Side-chain changes in a nanobody against a GIY-YIG nuclease family protein

The starting design is a nanobody modelled against the C-terminal helices and loops of a GIY-YIG nuclease family protein from unclassified Betaproteobacteria. All structures and outcomes here are computed predictions, and real binding may differ.

Target: MLRGIVTARSLMSITSASIPFTESLIANAPQAPGVFALWAGGGIVYYGRAMTIRIALDEQLRARMLSGERVSGCSWEVAADPEQRQRELMFGYLAAHQRMPLWNDPQRLPTC

Starting nanobody: EVQLVESGGGLVQAGGSLRLSCVASGIIISTDDLAWYRQPPGNERDWVATIPPSGTFYADSVKGRFTVSRDNAKNTLYLQMNSLEPEDTATYYCWDFNRQIWGQGTLVTVSS

Modelled complex:
Amino acid sequence: MLRGIVTARSLMSITSASIPFTESLIANAPQAPGVFALWAGGGIVYYGRAMTIRIALDEQLRARMLSGERVSGCSWEVAADPEQRQRELMFGYLAAHQRMPLWNDPQRLPTC
Amino acid sequence: EVQLVESGGGLVQAGGSLRLSCVASGIIISTDDLAWYRQPPGNERDWVATIPPSGTFYADSVKGRFTVSRDNAKNTLYLQMNSLEPEDTATYYCWDFNRQIWGQGTLVTVSS
């Protein structure tokens, strides 16, 4: 990015900021298609896609309450093509970190 | 009855080449996000390469030496491995991100 061309726009992104993963705060999530990230241990542990971001985050919160898995934060991004956007984020993470986010990582599954 | 079966592994001298194949049965993989992983002896599985329907991604350690490709008519994923090094010794697995299944693996041994 050149300093003189792009100034203050798009300072928020799914990868740079999160909000606490609580029922009250995710109630503000869009009722729109897109993607979300779950955060734990100071980093992103999962990229998901949704036809309705708010509904998907509610489901994730409920699932984590039942399983006891700790999620400290979440972030989201509205996207017209959630599958393509999730793919971009997951594979971008993979290229940058040489591994998938923990909960997208296939090495957690047994081989046949 | 759904499975991925790797083949093409074997013993090869450093500097040599091998082509691995991963044939899918019981599913059609033409639009799937596919990957190669490898497990060196005594270590965890490491990511090698990923091929979505469009584009390719490589681990830094194999860039320029390995090429991932697919042949949708044969329902097959390939890994062309050139300039092999002893550090490439591993069991190589294919992975389907969409189906979340592993192949059974094919052993590659690179001798110095």

Numbering is sequential along each chain, without an antibody scheme. Nanobody D33 forms a salt bridge with target R87 and joins T50, P52, F57 and F97 around the ring of target F91. Framework residues W47 and D60 meet target Q98, while nanobody Y37, R45, W95, Q100 and W102 line the target's tail from P106 onward. This design is the first baseline, and a variant's changes carry forward only if it becomes the new baseline.

1. Q: Nanobody D33, in CDR1, pairs with target R87 and touches target F91. What does D33Y do? A: Predicted binding is greatly reduced, and the variant cannot be placed reliably on the target. Tyrosine is neutral and much larger, so the likely causes are the lost salt bridge and crowding.

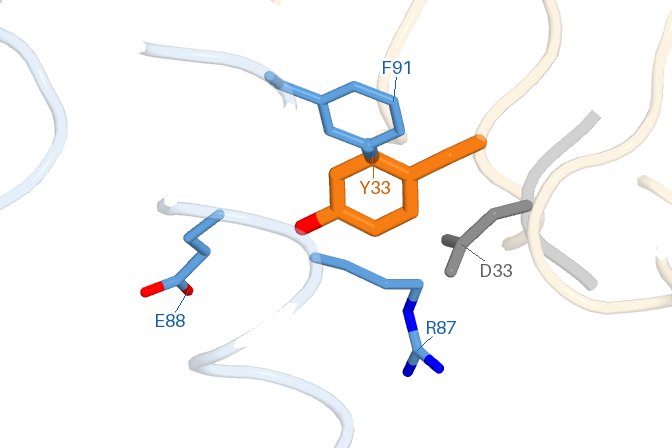
D33Y is shown with the old side chain in gray, the new one in orange, and target R87, E88 and F91 in blue. Throughout, dashed lines are the polar contacts of just the one model drawn; the text follows the consensus of the predictions, so the two can differ.

2. Q: Nanobody Q100, in CDR3, rests against target L109. How does Q100R fare? A: Predicted affinity rises, and this becomes the baseline. R100 trades that contact for a hydrogen bond between its backbone and that of target C112. The bond does not itself require arginine, but a positive side chain may suit the end of the target chain.

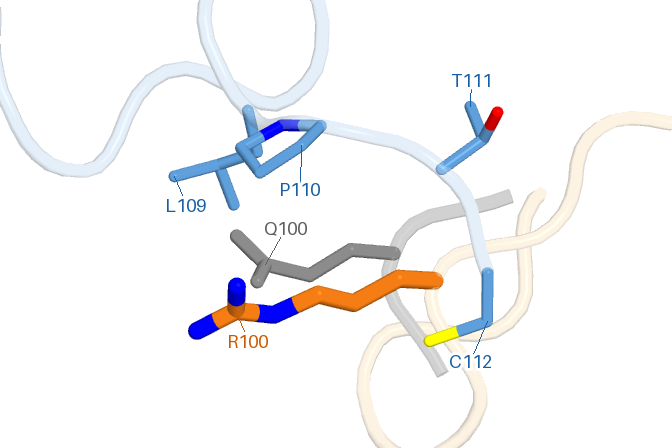
Q100R is shown beside target L109, P110, T111 and C112.

3. Q: Nanobody D33 meets target R87 and F91, A59 grazes target Q98, W95 lies against target P106, and R100 bonds to target C112. What follows from D33Q/A59T/W95V/R100W? A: The variant is a far poorer predicted binder, with no dependable placement. Losing the charge at 33 and the large ring at 95 could both matter, but the four effects cannot be separated.

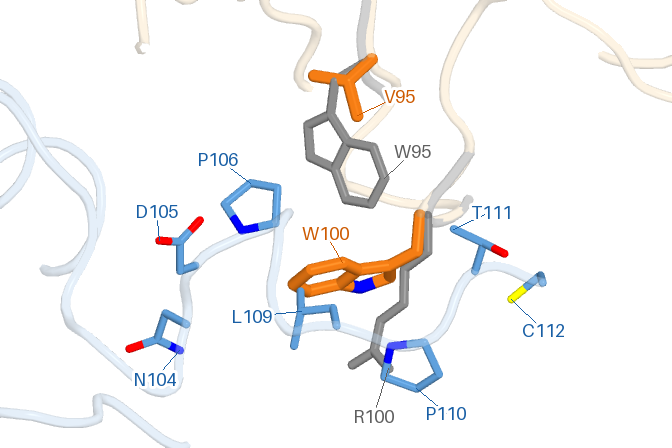
R100W and W95V are shown near target P106, L109 and C112, with the variant laid onto the earlier design's pose.

4. Q: Nanobody D33, F57 and F97 all touch target F91, with F97 also reaching target M100 and P106, while R99 only brushes target C112. What about D33E/F57Y/F97M/R99N? A: Predicted affinity falls sharply. E33 keeps the salt bridge to target R87 and Y57 still meets target F91, but M97 exchanges the old ring's partners for target M90. Losing that aromatic packing is a plausible cause, though it is not tested alone.

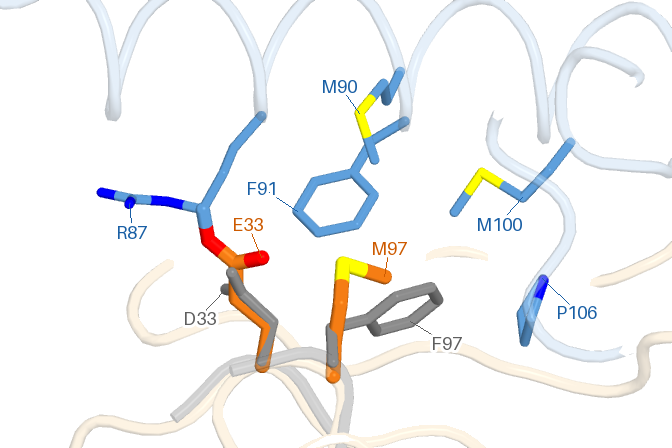
D33E and F97M appear with target R87, M90, F91, M100 and P106.

5. Q: Nanobody F97 sits among target F91, M100 and P106. What is the effect of F97W? A: Predicted binding is essentially unchanged, so the baseline keeps F97. Tryptophan retains those contacts, reaches target M90 and makes a backbone hydrogen bond to target R87. However, nanobody D33 no longer fits as closely against that arginine, which may offset the gains.

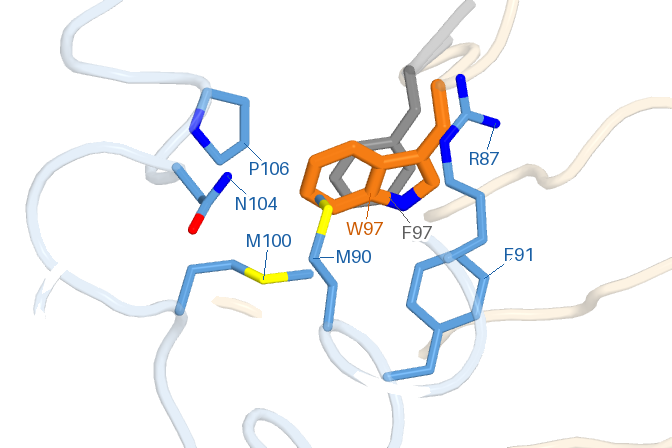
F97W is shown among target R87, M90, F91, M100 and P106.

6. Q: Nanobody Y58, in CDR2, has only glancing contact with target Q98. How does Y58M compare? A: Predicted affinity stays about level, and the change is not kept. M58 is just as peripheral, which probably explains the result. A new contact between nanobody W102 and target Q107 brings no evident benefit.

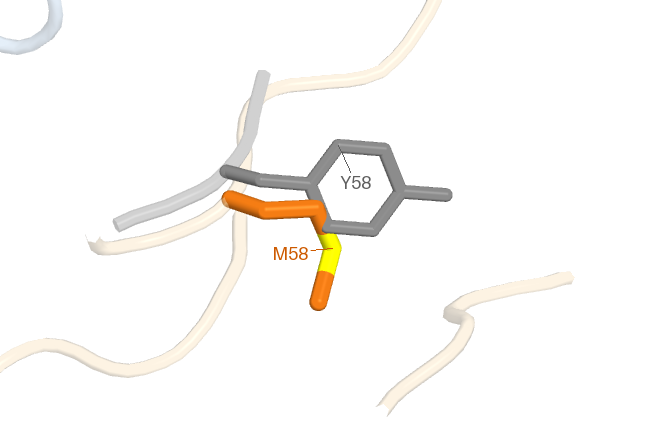
Y58M is shown with no target residue close enough to draw.

7. Q: Nanobody R100 makes a backbone hydrogen bond with target C112. What happens with R100D? A: The change is expected to hurt badly, and the binding arrangement becomes uncertain. A short, negative side chain may be repelled by the target's terminal carboxylate, or may reshape CDR3 so that the backbones no longer meet.

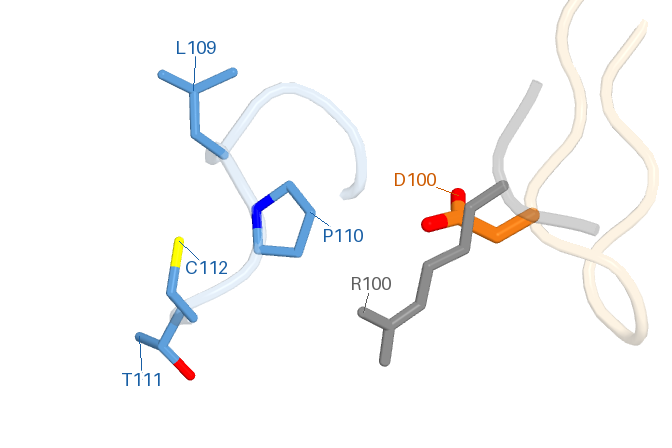
R100D appears alongside target L109 through C112.

8. Q: Nanobody T50, in CDR2, touches target F91. What does T50L do? A: Predicted binding is improved, and L50 enters the baseline. Leucine meets the same ring, although nanobody P52 and F57 lose their contact with it and D33 sits less snugly against target R87. An entirely nonpolar side chain probably suits phenylalanine better than threonine does, even with fewer contacts nearby.

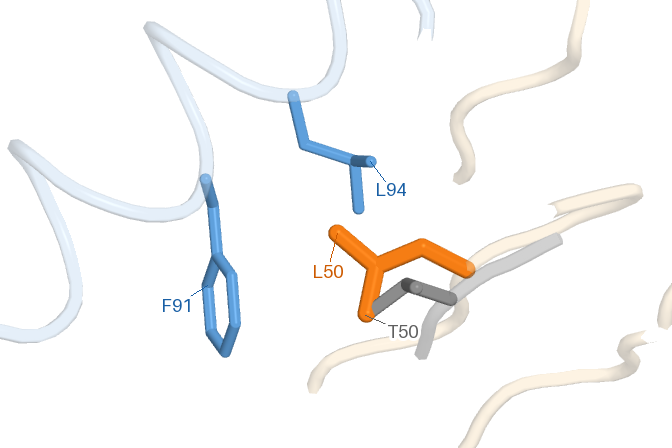
T50L is shown with target F91 and L94.

9. Q: Nanobody P52 and N98 have no steady partners, F57 skims target A95, and F97 meets target F91, M100 and P106. How does P52V/F57I/F97W/N98D fare? A: It is expected to be a stronger binder, and all four changes join the baseline. V52 touches target F91, I57 lies against target L94 and A95, and D98 forms a salt bridge with target R87. W97 keeps the old ring's contacts and adds target M90, L109 and a backbone hydrogen bond to target R87. Broader nonpolar packing and added charge pairing may both contribute. F97W alone made little difference earlier, so the gain probably needs at least one of the other changes.

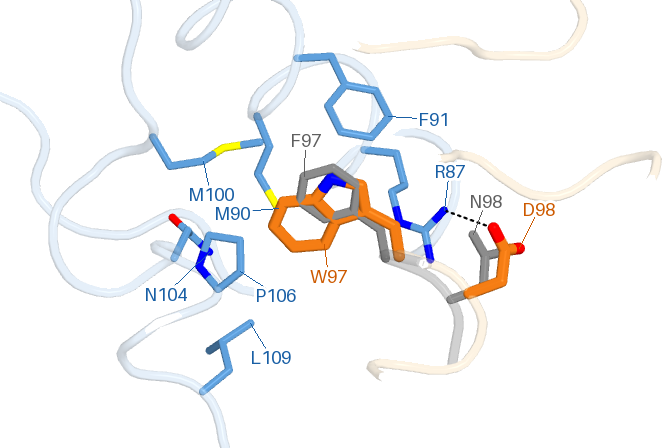
F97W and N98D are shown with target R87, M90, F91, M100, P106 and L109.

10. Q: Nanobody W95, in CDR3, lies against target P106. What is the result of W95Q? A: Predicted affinity falls steeply. Q95 hardly reaches the proline, and nanobody L50 and I57 both lose target L94. A new salt bridge from nanobody E44 to target R108 does not compensate. Aromatic faces pair well with proline, and this one may also steady the wider interface.

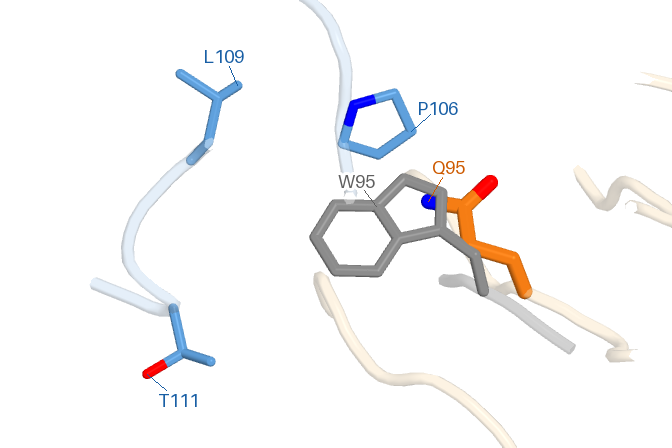
W95Q appears near target P106, L109 and T111.

11. Q: Nanobody L50 now contacts target F91 and L94. What about L50F? A: This variant is a poorer predicted binder. F50 keeps both partners and adds target M100, and nanobody I57 and D60 gain interactions too. But nanobody D33 and W97 lose target F91, W97 loses its hydrogen bond to target R87, and D98 comes near the like charge of target E83. The bigger ring seems to make room for itself at its neighbours' expense.

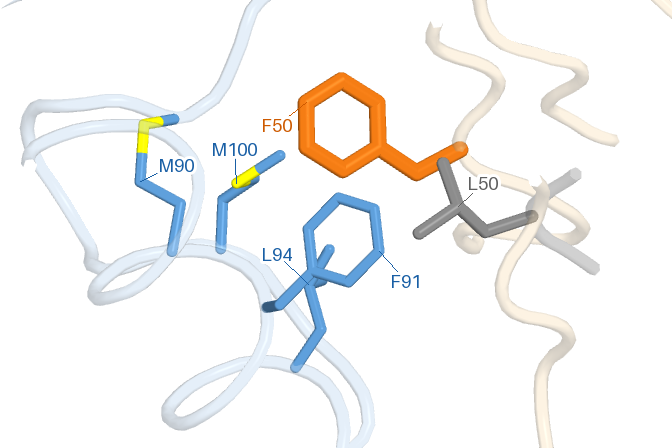
L50F is shown among target M90, F91, L94 and M100.

12. Q: Nanobody L50 touches target F91 and L94, D98 pairs with target R87, and R99 brushes target C112, to which R100 bonds. What follows from L50I/D98Y/R99T/R100W? A: The variant is expected to be a much weaker binder, and no reliable complex emerges. Removing the charge at 98 and adding two bulky rings to CDR3 are plausible causes, but no single change can be blamed.

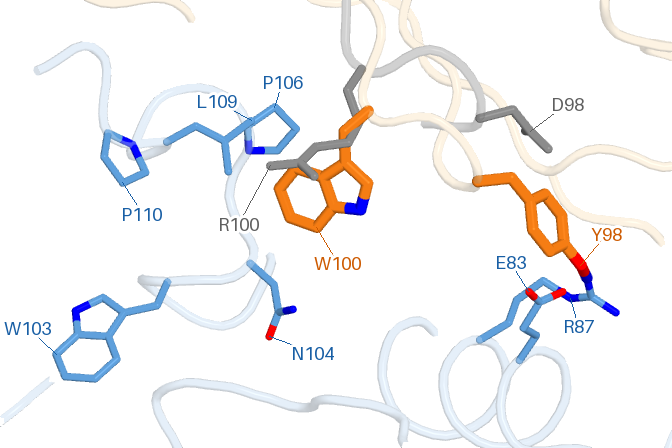
R100W and D98Y are shown with target residues including E83, R87, P106 and L109.

13. Q: Nanobody A59, in CDR2, scarcely reaches target Q98. What does A59R do? A: Predicted binding is reduced. Arginine engages that glutamine no better, and nanobody I57 loses target L94. A small shift of CDR2 is possible, but the contacts at 59 do not explain the result.

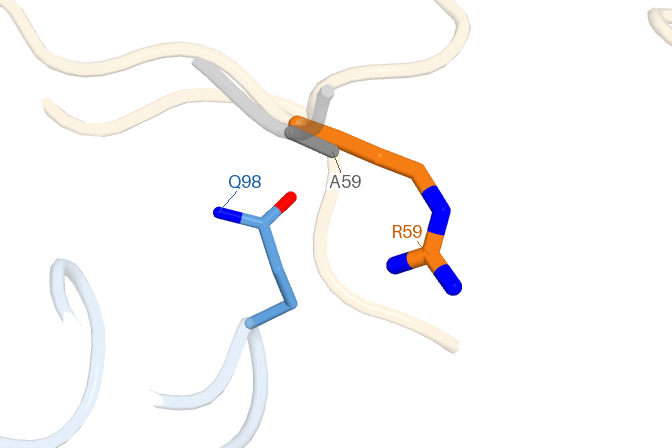
A59R is shown beside target Q98.

14. Q: Nanobody L50 and I57 cover target F91, L94 and A95, W97 sits between that helix and the target's tail, and R100 bonds to target C112. How does L50T/I57L/W97Y/R100E compare? A: Together the changes are expected to hurt. T50 and L57 touch only target F91. Y97 keeps the hydrogen bond to target R87 but loses target M90, P106 and L109, and E100 leans on target L109 in place of the backbone bond. Nanobody Y93 and W95 gain contacts with the tail, while D98 nears the negative target E83. Giving up L50 and R100, each favorable earlier, probably contributes.

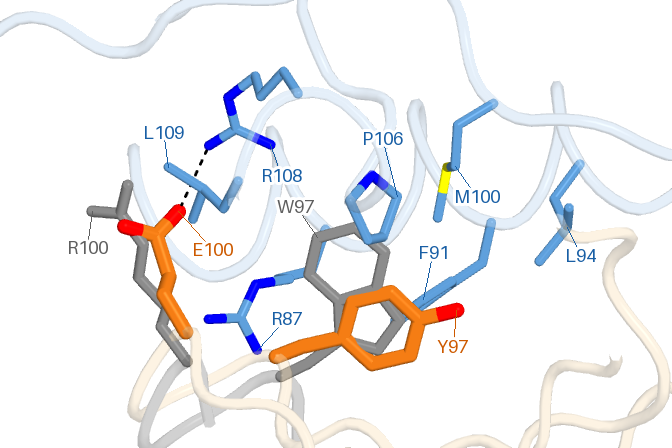
W97Y and R100E appear with target R87, F91, M100, P106 and L109.

15. Q: Nanobody D33 touches target F91 and now shares target R87 with nanobody D98. What is the effect of D33I? A: Predicted binding is greatly reduced. Isoleucine touches both target residues but cannot form a salt bridge. Nanobody W97 also loses its hydrogen bond to target R87, and I57 loses target L94. As with D33Y, the missing charge is the likely problem, and D98 apparently cannot stand in for it.

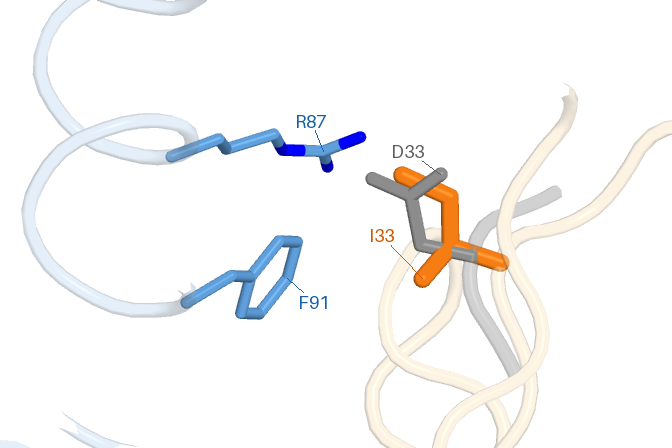
D33I is shown with target R87 and F91.

16. Q: Nanobody Y58 still only grazes target Q98. What happens with Y58K? A: Predicted binding is about the same, and the baseline keeps Y58. Lysine remains at the margin, as methionine did, suggesting that this side chain contributes little to the interface.

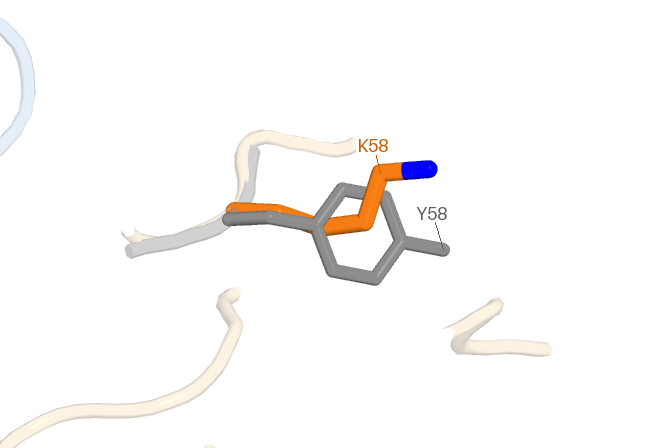
Y58K is shown with no target residue near enough to include.

The best design overall is variant 9, which carries T50L/P52V/F57I/F97W/N98D/Q100R relative to the start. It is a far better predicted binder than the starting nanobody, and its interface is modelled with confidence.

Final nanobody: EVQLVESGGGLVQAGGSLRLSCVASGIIISTDDLAWYRQPPGNERDWVALIVPSGTIYADSVKGRFTVSRDNAKNTLYLQMNSLEPEDTATYYCWDWDRRIWGQGTLVTVSS

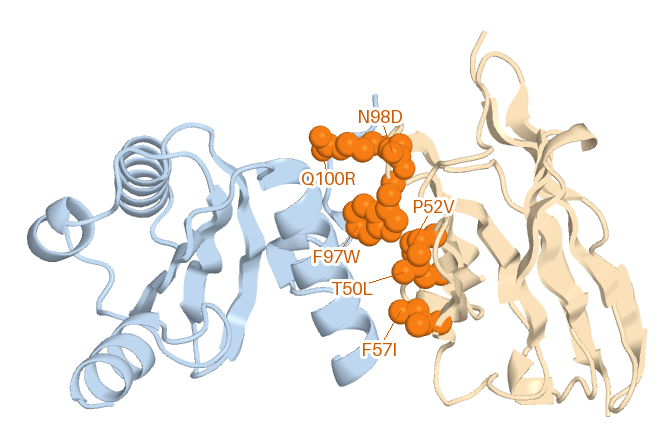
The whole final complex is shown with the target in pale blue, the nanobody in pale orange, and side chains that differ from the start as orange spheres.

The predictions favor negative charge beside target R87, nonpolar side chains along the helix bearing target F91, L94 and A95, and aromatic rings around target P106. On the nanobody, single changes support aspartate at 33, leucine at 50, tryptophan at 95 and arginine at 100, whose backbone meets target C112. V52, I57, W97 and D98 are supported as a group. Framework residues Y37, R45, W47, D60 and W102 also carry the modelled interface, though no alternatives are tested, and position 58 tolerates quite different side chains.

The predictions argue against neutral, bulky replacements at 33, glutamine at 95, aspartate at 100, phenylalanine at 50 and arginine at 59. Less directly, they also discourage giving up the aromatic ring at 97. Above all, they favor side chains that fit without disturbing the charge pairing and aromatic packing already in place.